Client: My target is rubrerythrin from Rhodobacterales: MSQPDQTYLAKLLLYYEEEIEGEAYFEGLARRFPDPAQHKRLMLLAQVERHAAAGVAPLVAQYALSPRSVESLTASGHEQARRAPGTWAGLLDEMNRTYPAYLAAFEALEAMGPEADQPRLRFLTGHEVAALEYLALENTGDAQSYAPLERYLASAPVLA

My starting design is this minibinder: RSRRDLSFFEQDPSREFWVRVYLAIAARFGYSGSGSRDDRDRREFWRAFLAFFERQYEREFER

Backbone model:
């Protein structure tokens, strides 16, 4: 039975909220990038954020955590999208700078979490690995760069 | 996607720098193609990538 560390619960809630915000961010970005291939990739990134949030939502409920409203998080994500780089190259530069460190943050959350939560926490981390694999393919010019995102969307937490 | 800036980099590394680091570490790991099927191997690779990325960034932009 879980004996939740307050630091763990605070980060779990924050990261859950950031996935909701992140879905809105990528949806907002997709509206700014009408090229069909770029639009598709941004919409898949948005779906990946939503999928990750869905994977940990049961933990948020289990611990009776109180997320900020979906309306507030969505507005924040859309505002961030309006301020994001306006070119594909600039967007990739920003993602290349920021995404590698996110893996460490999600793995640190796993290390704080009780054993019972691990299947869902590993699933959450998996979305970051999928994003890094997408970036590797995108950065090296692979026409099917979105494939890791689609594989993640087809996956689910491995529950006992 | 995190709103918090967890990067220690004062300058945005270029895509060319990112790719150079990626290809070097991929060669050391024998990493080919579009990624690993084993989750443990994928995580191990990306941890090594980050560590190598940080060291190369310090060599080229901060020292």
């Amino acid at each position: 039975m879980s004996q939740p560390d307050q630091t763990y619960l605070a980060k779990l809630l924050l990261y859950y909220e950031e996935e909701i915000e992140g879905e809105a961010y990528f949806e907002g970005l997709a509206r700014r990038f009408p090229d069909p291939a770029q639009h598709k990739r941004l919409m898949l990134l948005a779906q990946v954020e939503r999928h990750a949030a869905a994977g940990v939502a049961p933990l948020v409920a289990q611990y009776a955590l109180s997320p900020r409203s979906v309306e507030s998080l969505t507005a924040s994500g859309h505002e961030q999208a309006r301020r994001a780089p306006g070119t594909w190259a600039g967007l990739l530069d920003e993602m290349n700078r920021t995404y590698p460190a996110y893996l460490a943050a999600f793995e640190a959350l796993e290390a704080m979490g009780p054993e019972a939560d691990q299947p869902r926490l590993r699933f959450l981390t998996g979305h970051e690995v999928a994003a890094l694999e997408y970036l590797a393919l995108e950065n090296t010019g692979d026409a099917q760069s979105y494939a890791p995102l689609e594989r993640y969307l087809a996956s689910a937490p491995v529950l006992a | 996607r995190s709103r918090r800036d967890l990067s220690f980099f004062e300058q945005d590394p270029s895509r060319e720098f990112w790719v150079r680091v990626y290809l070097a570490i991929a060669a050391r790991f024998g990493y080919s193609g579009s990624g690993s099927r084993d989750d443990r191997d994928r995580r191990e690779f990306w941890r090594a990538f980050l560590a190598f990325f940080e060291r190369q960034y310090e060599r080229e932009f901060e020292r």

How does it sit?

Consultant: Its opening loop lies near target Glu18, Tyr25 and Tyr102. Its two helices set Trp18 and Trp46 around target Ala136, while its Arg42, Arg43 and Arg47 pair with glutamates. Every structure and outcome here is a prediction, with no measurement behind it.

Client: My colleague expects the first trial, F9Y/S34R, to bind more poorly. Is that so?

Consultant: No, predicted binding is comparable, so we keep the start. Tyr9 rests on target Arg97 as phenylalanine did. Binder position 34 trades packing on target Leu137 for a salt bridge to Asp142, with no evident net gain.

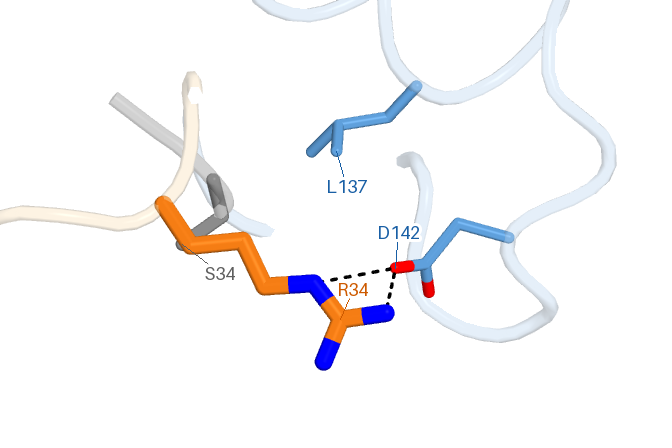
S34R near target Leu137 and Asp142, with the old side chain gray, the new one orange and target residues blue. Only one of the repeated predictions is pictured each time, with dashes for its possible hydrogen bonds; the text goes by what most predictions agree on, which may be fewer bonds.

Client: What is the impact of F9M/R42Y?

Consultant: Predicted binding falls sharply. Met9 still meets target Arg97, but neutral Tyr42 keeps only the packing on Val129, losing the salt bridge to Glu133. Binder Arg37 takes up that glutamate, yet the pose shifts and the opening loop loses hydrogen bonds.

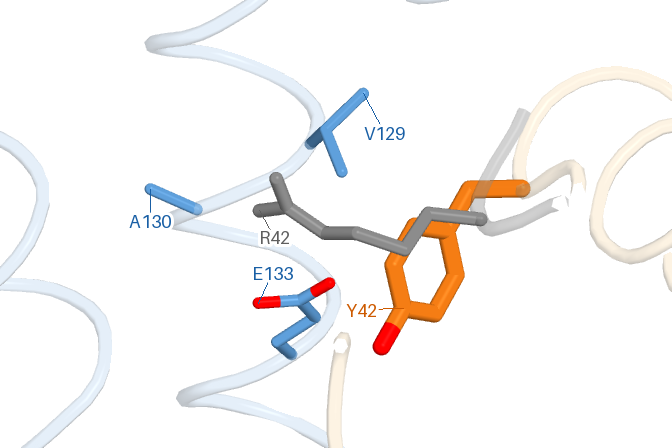
R42Y beside target Val129, Ala130 and Glu133.

Client: Is R1M/R4S stronger or weaker than the running best?

Consultant: Much weaker in prediction, with no reliable pose. Binder Arg1 had hydrogen-bonded to target Glu49 and Gln80, and Arg4 had paired with Glu18. Either replacement could be responsible.

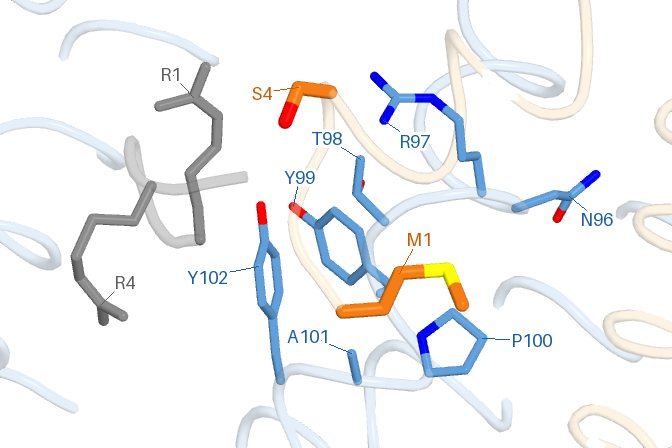
R1M/R4S overlaid on the earlier pose, with target residues Asn96 through Tyr102.

Client: Does G35K/R42M reduce affinity?

Consultant: Yes, predicted affinity drops steeply, and the binder's placement becomes uncertain. Its loop residue Gly35 had no lasting contact. Methionine at 42 cannot form a salt bridge with target Glu133, again suggesting that this pairing matters.

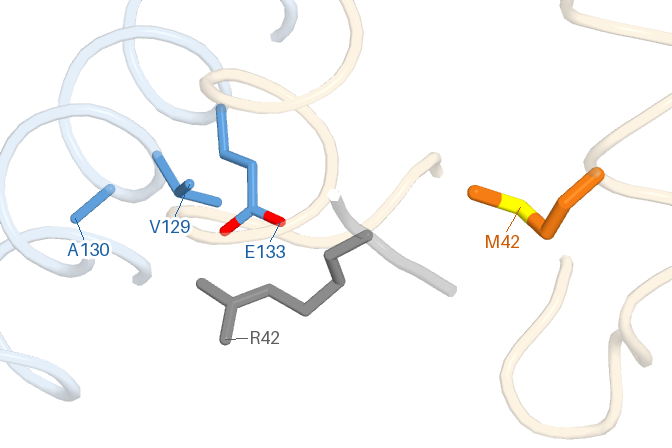
R42M overlaid on the earlier pose, near target Val129 and Glu133.

Client: Would my colleague be right to expect poorer binding from R3N/R43Q?

Consultant: Yes, far poorer in the model, with no settled pose. Binder Arg3 lay against target Gln80, and Arg43 bridged Glu107 and Glu110. Neutral glutamine probably suits that acidic patch less well.

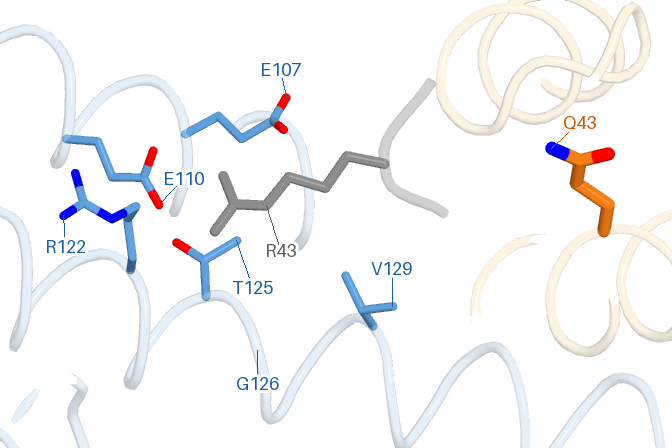
R43Q overlaid on the earlier pose, near target Glu107, Glu110 and Arg122.

Client: How does L6Y/W18M affect binding?

Consultant: Predicted strength decreases greatly, and no dependable pose emerges. Binder Leu6 touched target Tyr102, while Trp18 covered Asn96, Leu135, Ala136 and Asn139. Flexible methionine may fill that space poorly.

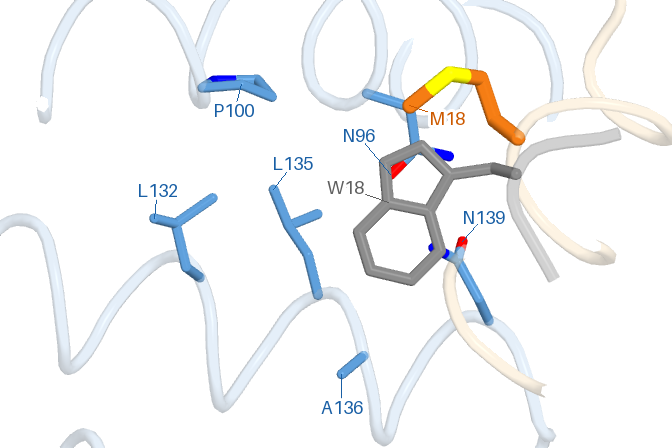
W18M among target Asn96, Leu135, Ala136 and Asn139.

Client: Which describes R1F/R15Y, stronger or weaker?

Consultant: Far weaker, by prediction, without a trustworthy pose. Rings displace binder Arg1, which lay on target Tyr25 and Phe26, and Arg15, which hydrogen-bonded to the backbone at Glu138 and Asn139. Both replacements of Arg1 have fared badly, though neither came alone.

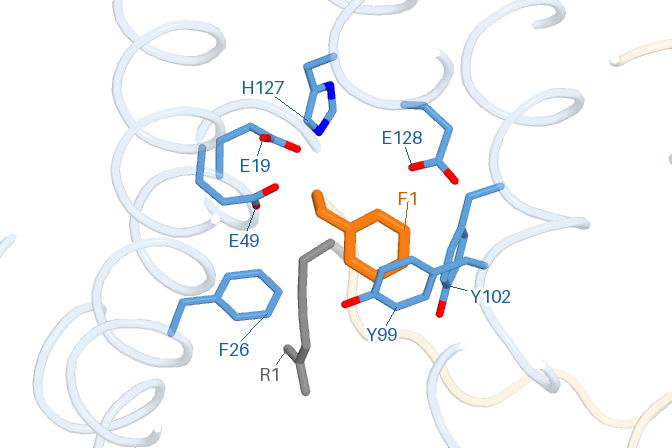
R1F with target Glu19, Phe26, Glu49 and Tyr102.

Client: Does W18T/W46V/L50K cost affinity?

Consultant: Yes, expected affinity plunges and the pose is unresolved. Both binder tryptophans around target Ala136 shrink, and a charge replaces the leucine against Pro100. That plausibly strips away much of the nonpolar contact.

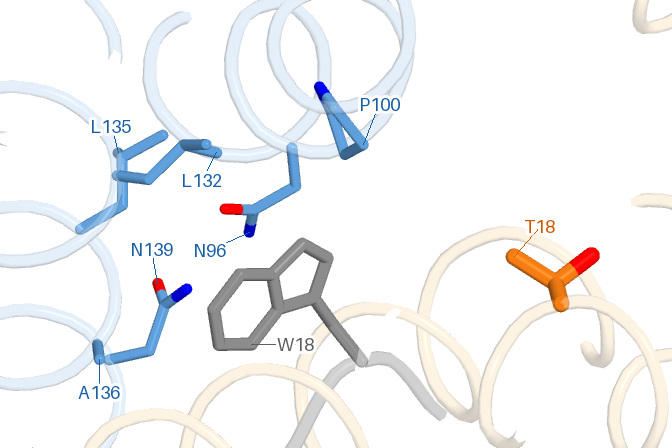
W18T overlaid on the earlier pose, near target Asn96, Leu135 and Ala136.

Client: My colleague thinks R4S/D39F binds more poorly. Do you agree?

Consultant: No, it is predicted to bind more strongly and becomes the running best. Binder position 4 gives up its salt bridge with target Glu18, but serine hydrogen-bonds there through side chain and backbone, and neighboring Asp5 now pairs with target Lys11. In the second helix, Phe39 covers target Thr125, Gly126 and Val129, an uncharged patch that aspartate left unused. The credit cannot be divided, but the tolerance of R4S points toward R1M as the earlier problem.

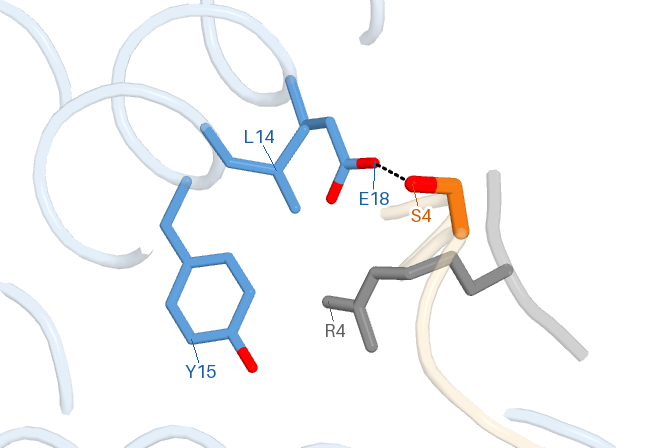
R4S beside target Leu14, Tyr15 and Glu18.

Client: What does W18T/F49I do?

Consultant: Computed binding weakens drastically, leaving no credible pose. Threonine cannot span the surface binder Trp18 covered, and position 49 loses the ring that lay on target Pro100. Either loss may matter.

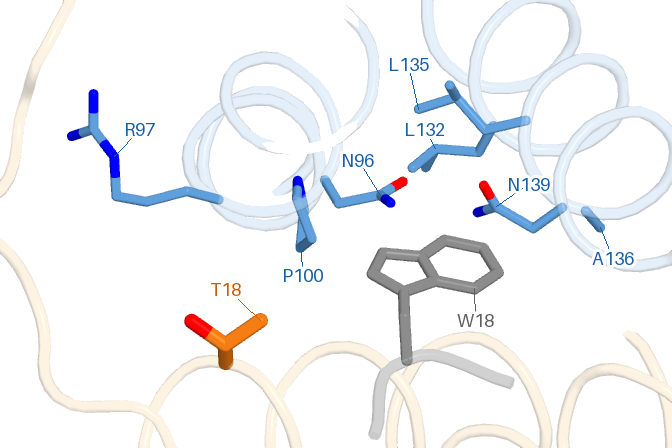
W18T overlaid on the earlier pose, near target Asn96, Ala136 and Asn139.

Client: Is P13V/L23R a stronger binder or a weaker one?

Consultant: Stronger in prediction, so both replacements carry forward. The binder's loop proline touched target Arg97; valine reaches Asn96 too, and supplies a backbone NH that proline lacks. Binder position 23, previously out of contact, only grazes target Thr140. Valine is the likelier contributor, though it is not isolated.

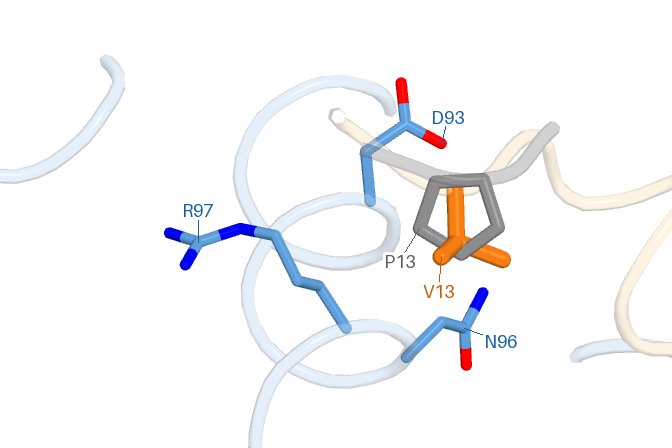
P13V beside target Asp93, Asn96 and Arg97.

Client: Does S2R/L6I lower affinity?

Consultant: No, predicted affinity holds about steady, and the running best stays. Binder Ile6 sits on target Tyr102 and Ala105 just as leucine did. Position 2 goes from glancing contacts to a backbone hydrogen bond with target Gln80, which needs no arginine side chain.

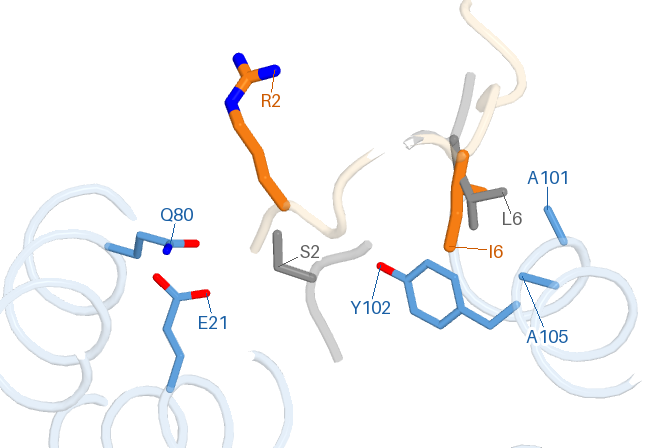
S2R/L6I near target Gln80, Tyr102 and Ala105.

Client: Is S2N/S4V/V13A a poorer binder, as my colleague suspects?

Consultant: Yes, it is predicted to be weaker. None of these loop positions keeps a stable contact. Val4 lacks the hydroxyl that bonded to target Glu18, and Ala13 is presumably too short for Asn96 and Arg97. Binder Arg1 also loses contacts.

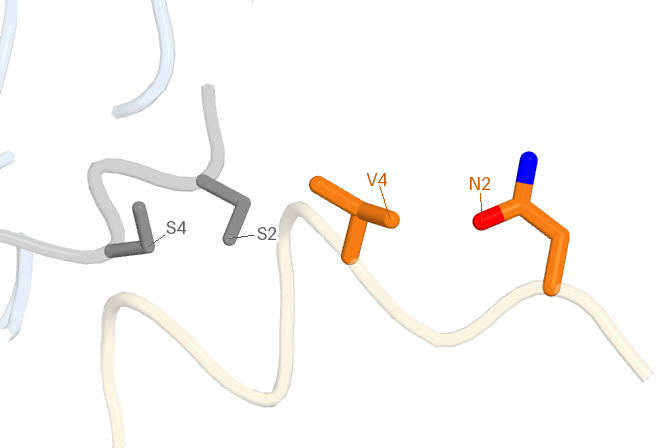
S2N/S4V, with the old binder overlaid on the new pose and no target residue near enough to draw.

Client: Tell me the effect of D12Q/R42K.

Consultant: Modelled binding decreases. Binder Gln12 touches target Asp93 but forfeits the salt bridge to Arg97. Lys42 packs on target Val129 and Glu133 without arginine's salt bridge, so positive charge alone may not suffice there.

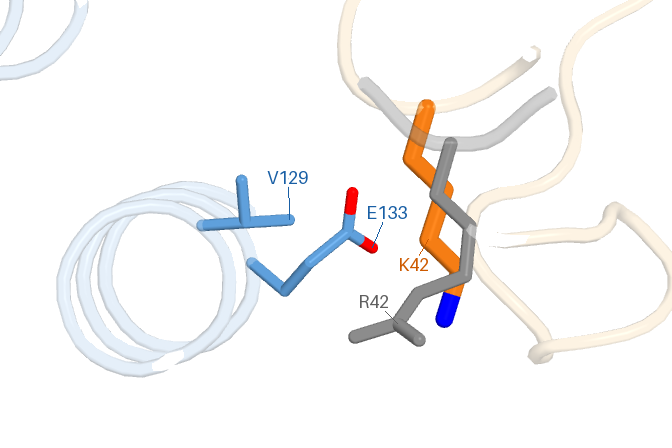
R42K beside target Val129 and Glu133.

Client: Does S4V/Y22D/F39Y come out stronger or weaker?

Consultant: Much weaker in prediction, with no convincing placement. The binder loses its Ser4 hydroxyl, puts a charge where Tyr22 lay on target Ala136, and adds a hydroxyl to the ring against Gly126 and Val129. Any of these could hurt.

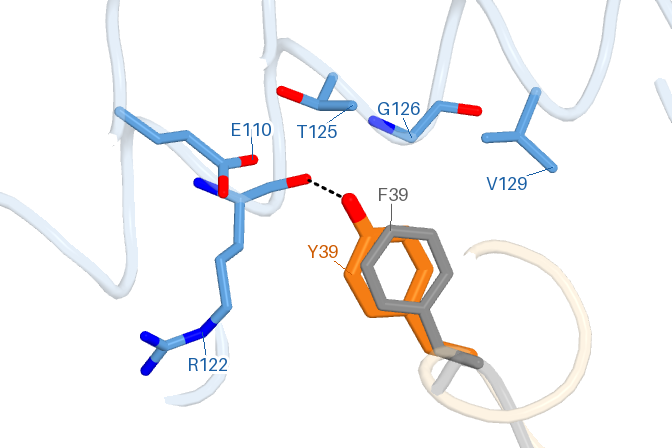
F39Y near target Thr125, Gly126 and Val129.

Client: Is affinity reduced by R43L/W46V?

Consultant: Yes, severely in the model, and the pose becomes unreliable. Binder Leu43 cannot pair with target Glu107 and Glu110, and valine probably cannot match Trp46's coverage of Leu132, Glu133 and Ala136.

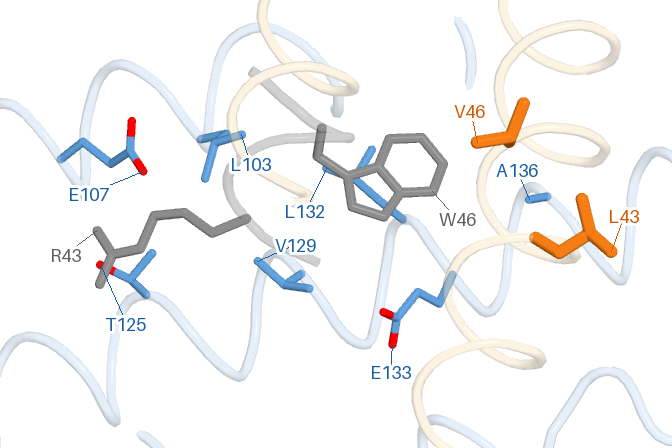
R43L/W46V overlaid on the earlier pose, near target Glu107, Leu132 and Ala136.

Client: My colleague expects poorer binding from W18F/G33V/F52E. What is your view?

Consultant: Predicted binding is stronger, making this the running best. Binder Phe18 loses the hydrogen bond to target Asn96's backbone but retains tryptophan's packing. Given the methionine and threonine trials, an aromatic ring seems to be what counts. Where the binder's loop glycine only brushed the target, Val33 packs on Glu133 and Leu137, and its backbone bonds to Arg151. Binder position 52 has no steady contact before or after. No single replacement can claim the gain.

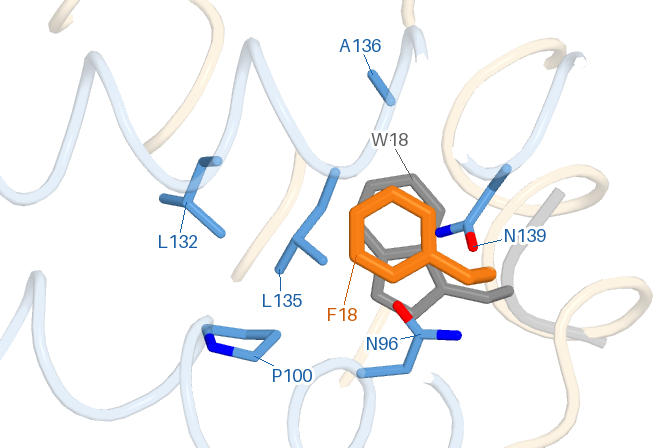
W18F among target Asn96, Leu135, Ala136 and Asn139.

Client: What impact does S2Y/R15S have?

Consultant: Predicted strength is essentially unchanged, so neither is kept. Binder Tyr2 exchanges a backbone bond to target Gln80 for packing on Tyr15, Glu18, Tyr102 and Ala105, while Ser15 still bonds to Asn139. Binder Arg1 and Arg3 lose salt bridges, perhaps offsetting the new packing.

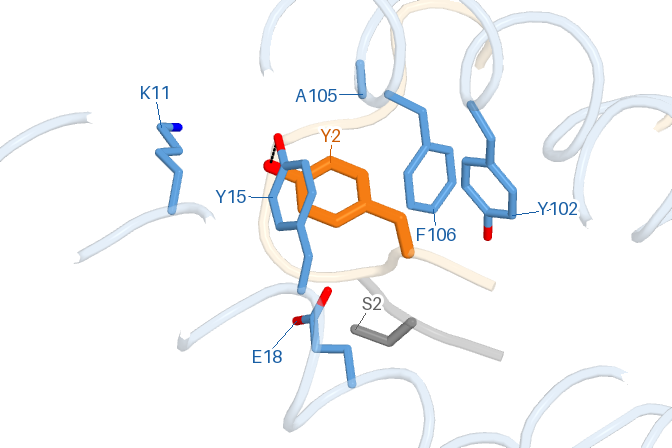
S2Y near target Tyr15, Glu18 and Tyr102, with the old binder overlaid on the new pose.

Client: Which design is best overall?

Consultant: The one combining R4S/D39F, P13V/L23R and W18F/G33V/F52E. It has a confidently modelled interface and far stronger predicted binding than the start: RSRSDLSFFEQDVSREFFVRVYRAIAARFGYSVSGSRDFRDRREFWRAFLAEFERQYEREFER

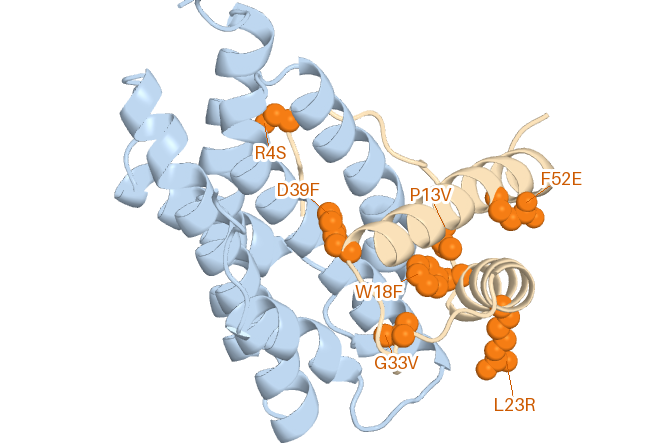
The final complex, with the target pale blue, the binder pale orange and side chains changed from the start as orange spheres.

Client: What does this target want from a binder?

Consultant: Replacements came in groups, so these are inferences. The predictions favor aromatic side chains at binder positions 18, 22 and 46 around target Ala136, and nonpolar ones at 49 and 50 against Pro100. They also favor Phe39 over target Gly126 and Val129, Val33 on Leu137, and Val13 by Asn96 and Arg97.

Around that packing, they favor binder Arg42 for target Glu133, Arg43 and Arg47 for the Glu107 patch, and Asp12 for Arg97. The binder's opening loop does best with Arg1 near target Glu49 and a small hydrogen-bonding serine at 4 for Glu18, while positions 2, 6, 9, 15 and 34 allow some variation. Avoid trading the central rings for small or charged residues, or replacing the arginines at 1, 42 and 43.